Interviewer: The target is a PqqD family protein from Microbacterium: MTTDPPVRGREPRWRVDEHVAWTESEGRVVVLPLTAPDSPPMALAGSAGVIWSLLVEHGPVGEDDLVTMISEEFELDAQQVQTDVVSLLTELRSRRAASCD

The starting binder is a nanobody, numbered sequentially along its chain: EVQLVESGGGLVQPGRSLTLSCAASGFTVALVPMGWYRQAPGKQRELVAAISRRGTNYADSVKGRFTISRDNAKNSIYLQMNSLRPEDTALYYCAAEGYLDGGLYWGQGTQVTVSS

Co-folded model of the target and the binder:
């Protein structure tokens, strides 16, 4: 008799940090984490703006779901974009613009 | 590490065509704005063509003659240059915009010389 695989919790879920100001104007997203007072605002280039919008719209959201959404938006293989997505999320977290649980 | 490596430059006669390639590593070309710039001797570097999720954009001096494109499988962008003129002679650079800092990463450049 085989045992069922263990039930796992969901992967870490990403969201916009709770103390972040941001705006979108003329196709540009600018983000200002309020808990990092010496940091300049971040101007999000290329797909970073799309990823930000997905966090705003769908957060809390899993990393794999974000990768899937980006791969579909840009018509790219998910494995091809995964490193870019993970690197961006990690950078947003280090700048206190995004968090995960 | 981000790297951009241009190739395809050379000496060609006016009216001929040339294709430049830019192979990228360390990021996915489809996810950031990229472009081709050129610098002729004694002049400032100028944008020739750009490609992003919003489409393509060209300098007025090359519209209708040059085409920028992207091959996601090869993680590369290209510049097809048709109807080349002596004034197109320049060192051509590939450039990519960083995700969060707005700065440009540059390749080393490839020389295009159009001469009879």
């Amino acid at each position: 008799m085989t045992t069922d695989p263990p039930v796992r919790g969901r992967e870490p879920r990403w969201r916009v940090d709770e103390h972040v100001a941001w705006t979108e104007s003329e196709g540009r997203v600018v983000v200002l984490p309020l808990t990092a007072p010496d940091s300049p605002p971040m101007a999000l280039a290329g797909s970073a703006g799309v990823i930000w919008s997905l966090l705003v719209e769908h957060g809390p959201v899993g990393e794999d779901d974000l990768v899937t959404m980006i791969s579909e938006e840009f018509e790219l293989d998910a494995q091809q974009v995964q490193t870019d997505v993970v690197s961006l999320l990690t950078e947003l977290r280090s700048r206190r613009a995004a968090s995960c649980d | 590490e981000v790297q951009l490596v241009e190739s395809g430059g050379g000496l060609v006669q006016p009216g001929r065509s040339l294709t430049l390639s830019c192979a990228a590593s360390g990021f996915t070309v489809a996810l950031v704005p990229m472009g081709w710039y050129r610098q002729a001797p004694g002049k400032q570097r100028e944008l020739v063509a750009a490609i992003s999720r919003r489409g393509t954009n060209y300098a007025d001096s090359v519209k209708g003659r040059f085409t920028i494109s992207r091959d996601n499988a090869k993680n590369s962008i290209y510049l097809q240059m048709n109807s080349l003129r002596p004034e197109d002679t320049a060192l051509y650079y590939c450039a990519a915009e960083g995700y969060l800092d707005g700065g440009l990463y540059w390749g080393q450049g490839t020389q295009v010389t159009v001469s009879s």

Designer: The structures and binding effects described here, however plausible, are predictions, not measurements.

Interviewer: The first trial puts G98P+Y99A into the binder. Is that favourable or unfavourable for binding?

Designer: Strongly unfavourable, by prediction. In the binder's CDR3 loop, Gly98 only brushes target Ala45, while Tyr99 makes a backbone hydrogen bond with Ala45, rests against target Ala48 and hydrogen-bonds to target Asp84. The variant has no reliable placement on the target. Alanine removes bulk and proline restricts the backbone, so either mutation could be responsible.

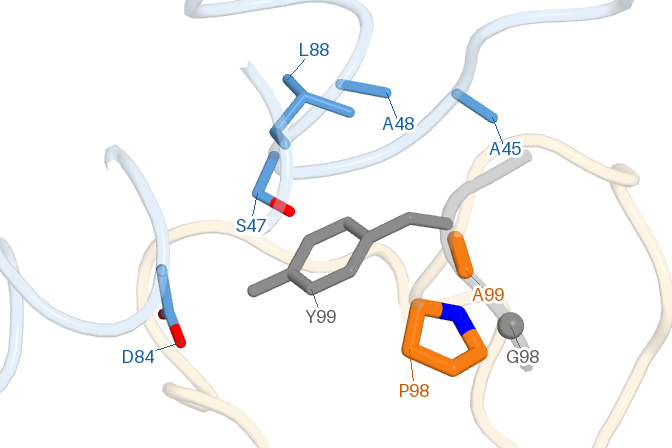
G98P+Y99A near target Ala45, Ala48 and Asp84, with old side chains gray, new ones orange and target residues blue. In every panel, a dashed line is a polar contact in that particular model; a bond that most other predictions lack is treated as absent in the text.

Interviewer: Briefly, what does L31D+Y99I do to binding?

Designer: It is predicted to impair it severely. Binder Leu31, in CDR1, hydrogen-bonds through its backbone to target Ser47 and nestles among target Phe74, Leu76, Val81 and Asp84. Aspartate would put a negative charge in a greasy patch beside another acid. That may be why no convincing complex forms, although Tyr99 is replaced too.

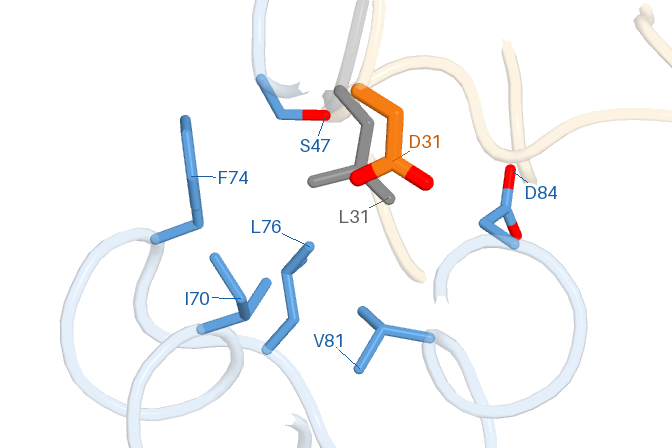
L31D, overlaid on the earlier pose, near target Phe74, Leu76, Val81 and Asp84.

Interviewer: Which direction does affinity move with R54Y+Y99D?

Designer: Sharply downward in the prediction, with no dependable pose. Binder Arg54, in CDR2, only grazes target Gly27. I suspect position 99 more, since aspartate would give up packing and could repel target Asp84, but this trial cannot separate the two.

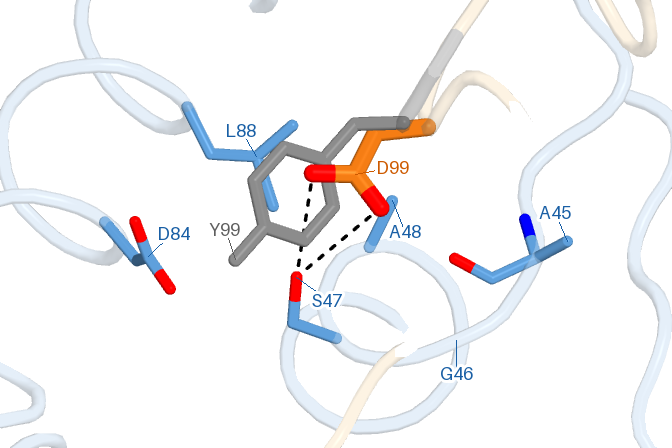
Y99D near target Ala45, Ala48, Asp84 and Leu88.

Interviewer: How does R53V+L100W affect recognition of the target?

Designer: Predicted recognition suffers. Binder Arg53, in CDR2, lies against target Val50 and Phe74, and binder Leu100, in CDR3, against Leu88, Glu91 and Arg95 on a target helix. The variant's placement is uncertain. Tryptophan may be too bulky beside that helix, or valine may be a poor fit at 53.

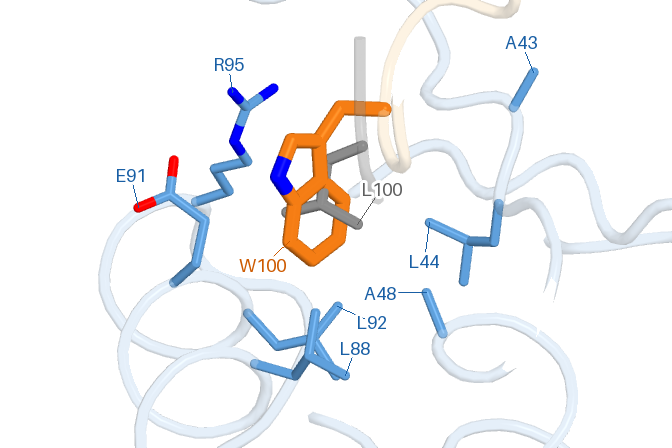
L100W near target Leu44, Leu88, Glu91 and Arg95.

Interviewer: Does F27V+Y99F favour binding or disfavour it?

Designer: It disfavours it, as modelled. Binder Phe27, in CDR1, has only a glancing contact with target Asp84, though it may support its own loop. Phenylalanine at 99 keeps the ring but lacks the hydroxyl that can bond to Asp84. Without a trustworthy pose, the cause stays open.

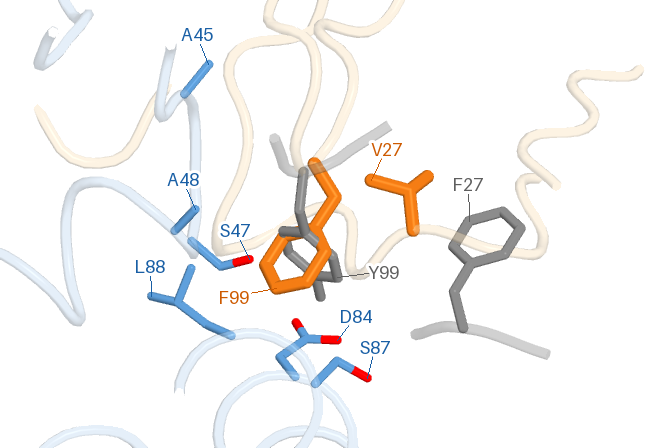
F27V+Y99F near target Ala48, Asp84, Ser87 and Leu88.

Interviewer: Is L31N+Y99L favourable or unfavourable?

Designer: Very unfavourable for predicted binding, and no clear pose emerges. Asparagine would bring a polar amide to where binder Leu31 meets target Phe74, Leu76 and Val81. That alone could explain the loss, so the trial says little about leucine at 99.

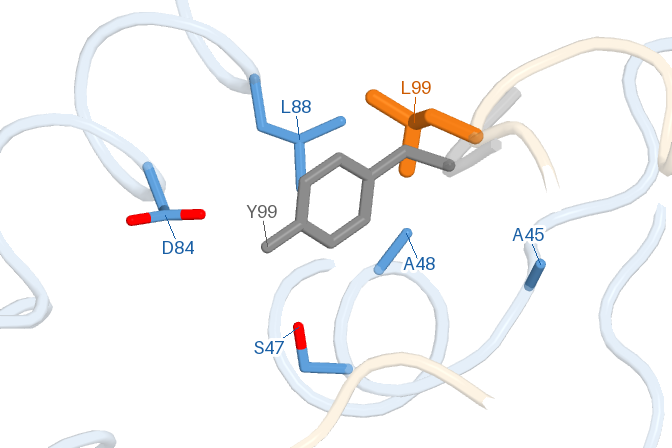
Y99L, overlaid on the earlier pose, near target Ala45, Asp84 and Leu88.

Interviewer: And L31Q+Y99A?

Designer: It greatly impairs modelled binding, leaving no credible complex. Glutamine is polar where binder Leu31 offers a hydrophobic surface, and alanine fills little of the space Tyr99 occupies beside target Ala48. Both loops probably lose packing.

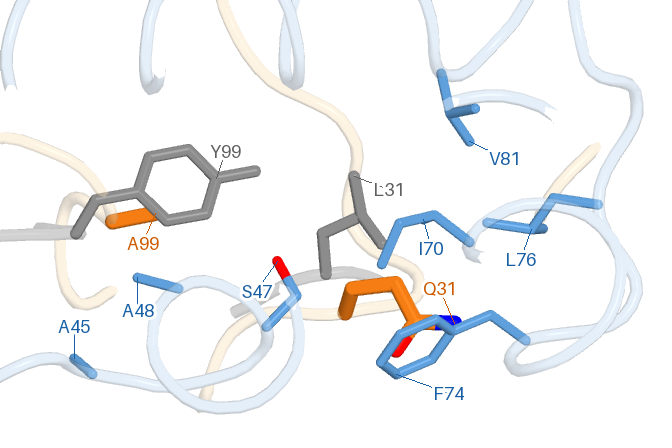
L31Q+Y99A, overlaid on the earlier pose, near target Ala48, Phe74, Leu76 and Val81.

Interviewer: Which way does affinity go with L31P+L100H?

Designer: Computed affinity goes far downward, and the binder finds no settled position. Proline lacks a backbone amide hydrogen, so it could disrupt the bonding between binder residue 31 and target Ser47. Histidine at 100 may also be too polar beside target Leu88.

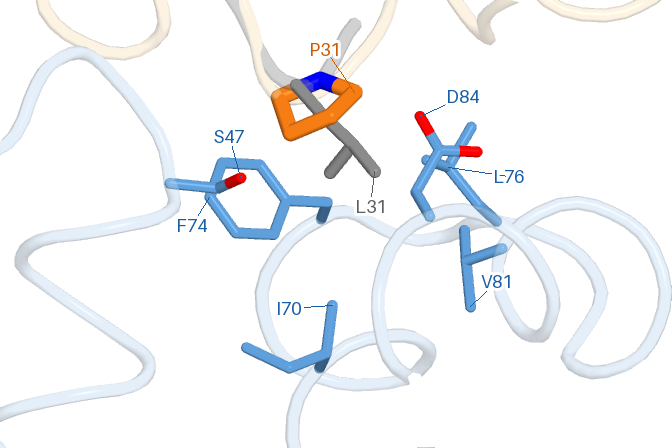
L31P, overlaid on the earlier pose, near target Ser47, Phe74 and Val81.

Interviewer: Help me understand what R53V+L100E does to recognition.

Designer: Recognition is expected to suffer badly, with no reliable pose. Glutamate would put a charge where binder Leu100 meets target Leu88 and the acidic Glu91. The earlier R53V+L100W shares the valine and loses less, which suggests that this site tolerates an acid even less than extra bulk.

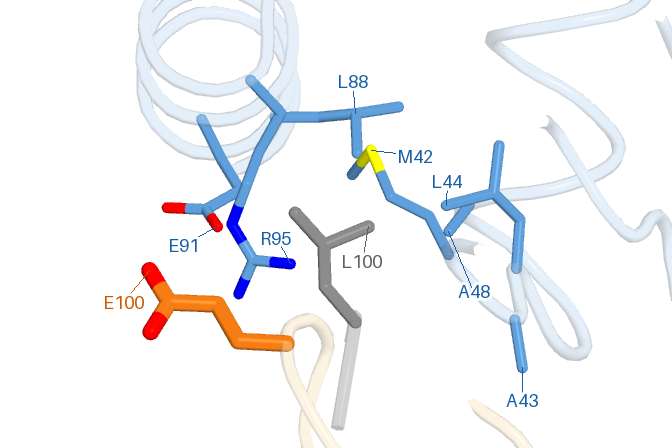
L100E near target Leu44, Leu88, Glu91 and Arg95.

Interviewer: Does T28K+V32S favour binding or disfavour it?

Designer: It disfavours predicted binding. In CDR1, binder Thr28 hydrogen-bonds to target Asp84 and the backbone of target Gln80, while binder Val32 just skims target Gly46. Lysine might seem a natural partner for Asp84, but it probably cannot copy threonine's short-range geometry, and serine at 32 may loosen the loop. The new contacts are too uncertain to tell.

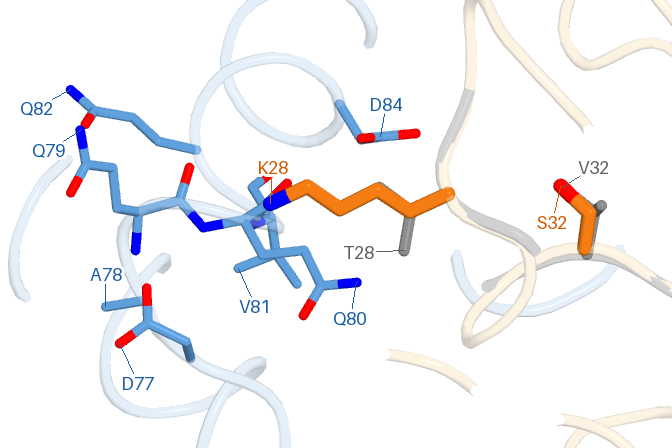
T28K+V32S, overlaid on the earlier pose, near target Gln80, Val81 and Asp84.

Interviewer: Is R53N+L100I favourable or unfavourable?

Designer: Favourable for predicted binding, so both mutations enter the working design. Binder Asn53 keeps target Phe74 but lets go of Val50. Binder Ile100 keeps target Leu88 and Glu91, leaves Arg95, and reaches a target strand, touching Met42 and Leu44 and forming a backbone hydrogen bond with Ala43. Binder Thr28 stops packing against target Gln80. Isoleucine's shape may suit the space between helix and strand, though its share of the gain is not isolated.

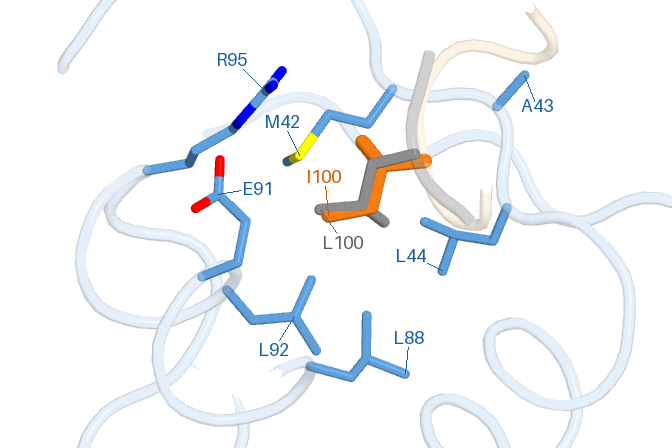
L100I near target Met42, Ala43, Leu44 and Leu88.

Interviewer: Briefly, P33N+D101G and binding?

Designer: It improves modelled binding, and both join the working design. Binder Pro33, in CDR1, sits against target Ala45 and Gly46, which Asn33 hardly reaches. In CDR3, Asp101's salt bridge to target Arg95 gives way to a backbone hydrogen bond between Gly101 and target Ala43. Binder Thr28 regains its packing with target Gln80, while binder Arg54 eases away from target Gly27. Glycine's flexibility may help the loop lie along the strand.

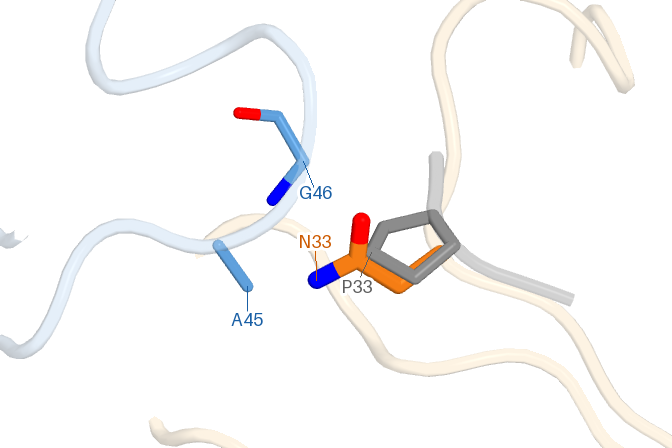
P33N near target Ala45 and Gly46.

Interviewer: Where does affinity move with T28A+L31I?

Designer: Steeply downward, by prediction, with no dependable placement. Alanine removes the hydroxyl that binder Thr28 offers target Gln80 and Asp84. Isoleucine at 31 stays hydrophobic but branches nearer the backbone, so it may fit poorly among target Ile70, Phe74, Leu76 and Val81.

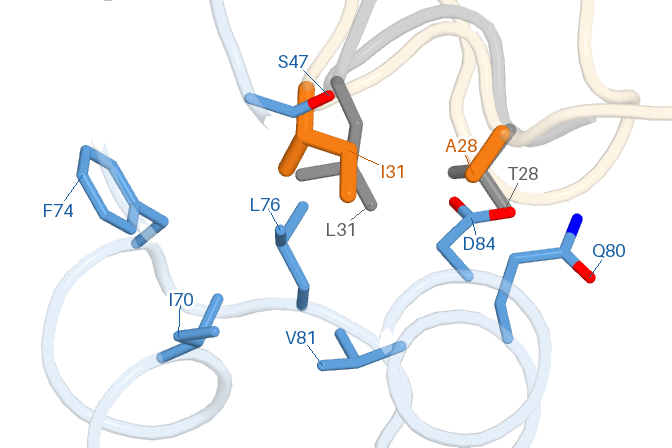
T28A+L31I near target Phe74, Gln80, Val81 and Asp84.

Interviewer: What happens to recognition with N33S+R54Y?

Designer: Computed recognition suffers. Binder Asn33 lightly touches target Ala45 and Gly46, as binder Arg54 does target Glu26 and Gly27. Neither replacement holds a lasting contact, but such faint losses do not really explain the result.

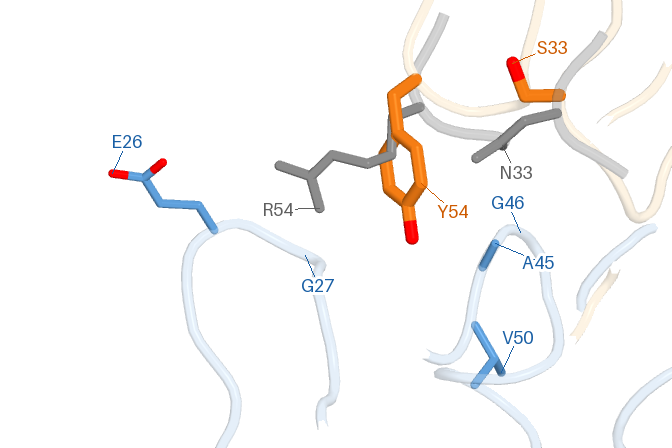
N33S+R54Y near target Glu26, Gly27, Ala45 and Gly46.

Interviewer: Does G98P+G102A favour binding or disfavour it?

Designer: It heavily disfavours it in the prediction, and the pose becomes uncertain. Binder Gly98 and Gly102 merely brush target Ala45 and Ala43, respectively. Their value may lie in backbone freedom, which would let CDR3 present the residues between them.

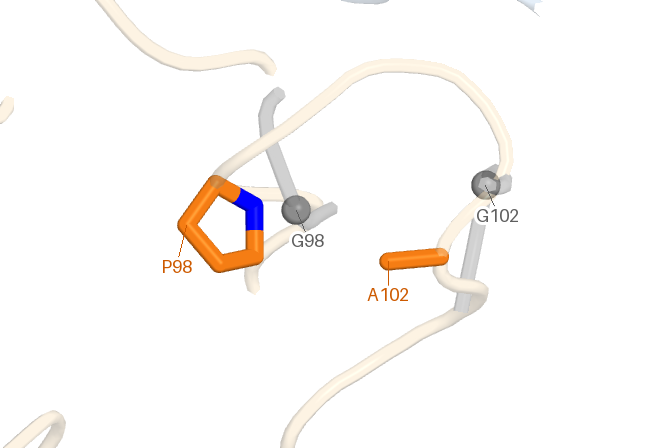
G98P+G102A, overlaid on the earlier pose, with no target residue near enough to draw.

Interviewer: Is N33G+Y99F favourable or unfavourable?

Designer: Unfavourable for expected binding. Binder Phe99 keeps the backbone bond to target Ala45 and the packing against Ala48 and Asp84, but loses the hydrogen bond to Asp84. Binder Gly33 makes no steady contact, and binder Ile100 loses target Leu92. A ring left beside the acid without its hydroxyl may be a poor trade, though the glycine could contribute.

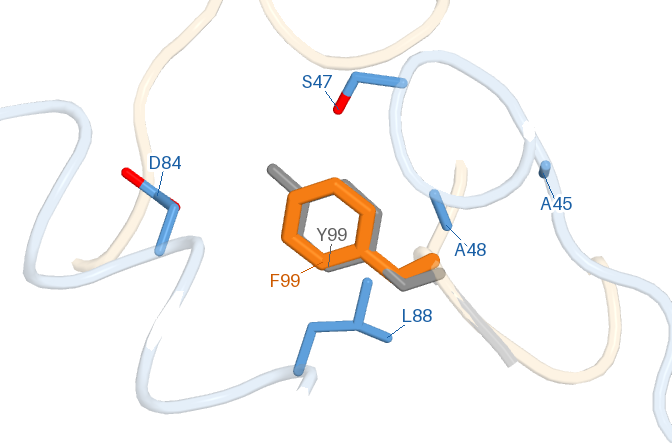
Y99F near target Ala45, Ala48 and Asp84.

Interviewer: In short, what does T28E+I100R do?

Designer: It severely impairs predicted binding, with no convincing complex. Glutamate would replace binder Thr28's hydrogen bonding to target Asp84 with a like charge. Arginine would put a long, charged chain where binder Ile100 meets target Met42, Leu88, Glu91 and Leu92, a mostly hydrophobic set. Either could be costly.

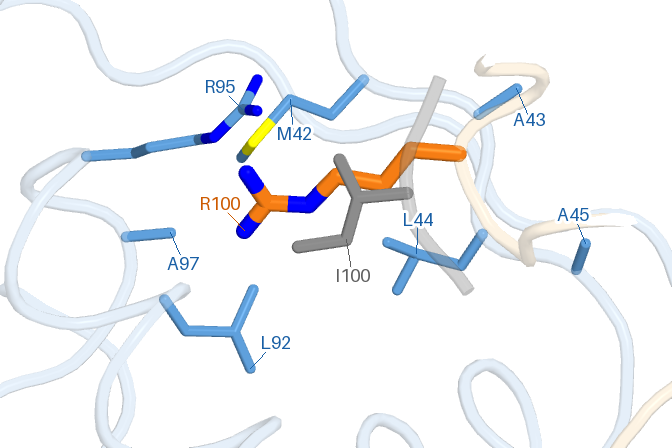
I100R, overlaid on the earlier pose, near target Met42, Leu44, Leu92 and Arg95.

Interviewer: Which direction does affinity take with N53H+Y99L?

Designer: Upward, as computed, and both go into the working design. Binder Asn53 rests only on target Phe74, whereas His53 also touches and hydrogen-bonds to target Glu73. Binder Leu99 keeps the backbone bond to target Ala45 and trades Ala48 and Asp84 for Gly46 and Leu88. Binder Thr28 loses target Gln80 and its own backbone bond to Asp84. So tyrosine's hydrogen bond is dispensable here, perhaps offset by the new packing, the histidine, or both.

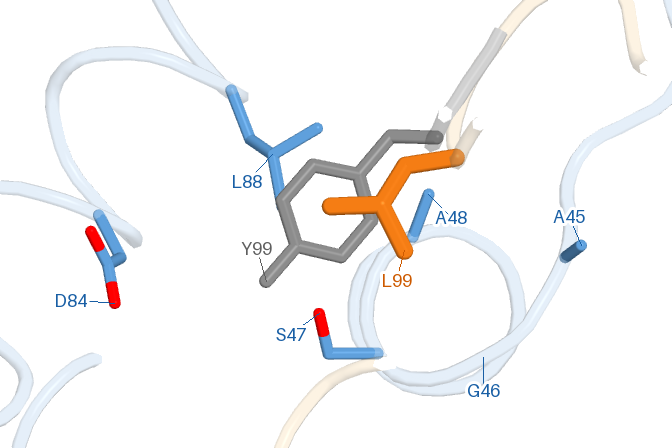
Y99L near target Ala45, Gly46, Asp84 and Leu88.

Interviewer: How does recognition fare with A30F+H53M?

Designer: Predicted recognition suffers greatly. In CDR1, Ala30 touches target Leu76, and Phe30 adds target Phe74. Binder Met53 gives up target Glu73 and lies against Ser47, Val50 and Phe74, while binder Ile100 gains target Met42. But binder Leu31 loses target Phe74, Leu76 and Val81. The new ring may crowd Leu31 out of its patch, and the lost Glu73 bond may add to the cost.

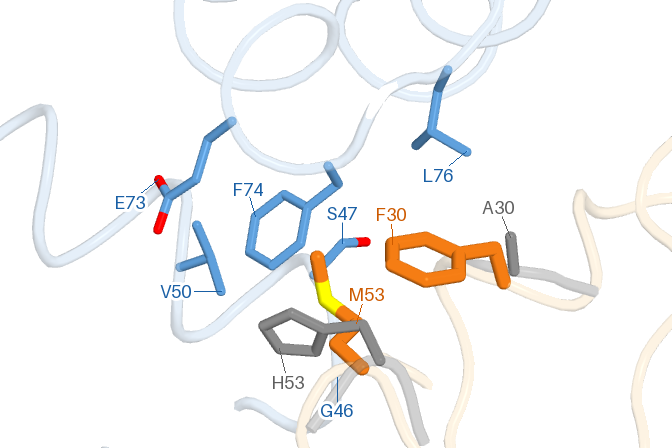
A30F+H53M near target Val50, Glu73, Phe74 and Leu76.

Interviewer: Which design is best overall?

Designer: The one carrying P33N+R53H+Y99L+L100I+D101G, which is predicted to bind far better than the start and has a confidently modelled interface: EVQLVESGGGLVQPGRSLTLSCAASGFTVALVNMGWYRQAPGKQRELVAAISHRGTNYADSVKGRFTISRDNAKNSIYLQMNSLRPEDTALYYCAAEGLIGGGLYWGQGTQVTVSS

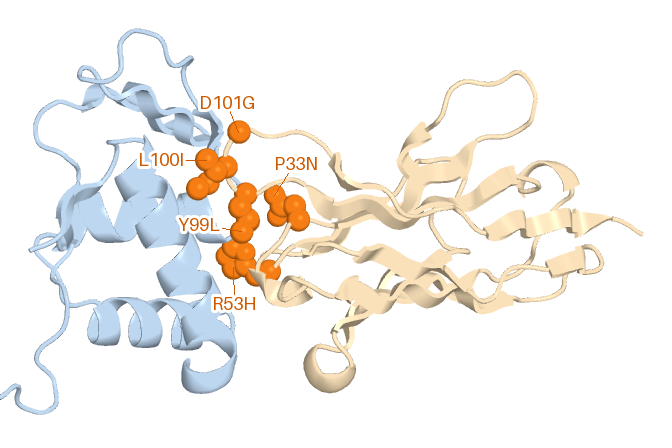
The whole final complex, with the target pale blue, the binder pale orange and side chains that differ from the start as orange spheres.

Interviewer: What does this target want from a binder?

Designer: The mutations come in pairs, so preferences at single positions are inferences. In CDR1, the predictions favour leucine at 31, bonded through its backbone to target Ser47 and seated among Phe74, Leu76 and Val81. They also favour a small residue at 30 and threonine at 28 to hydrogen-bond with target Asp84. In CDR2, histidine at 53 serves both target Glu73 and Phe74.

In CDR3, they favour medium-sized aliphatic side chains, with Leu99 against target Gly46 and Leu88, and Ile100 between target Leu44 and the helix bearing Leu88 and Leu92. Glycines at 98, 101 and 102 probably help the loop make its backbone bonds to target Ala45 and Ala43.

They argue against polar residues or proline at binder position 31, long charged chains at 28, alanine or aspartate at 99, charge or great bulk at 100, proline at 98, and added contacts that come at the expense of Leu31.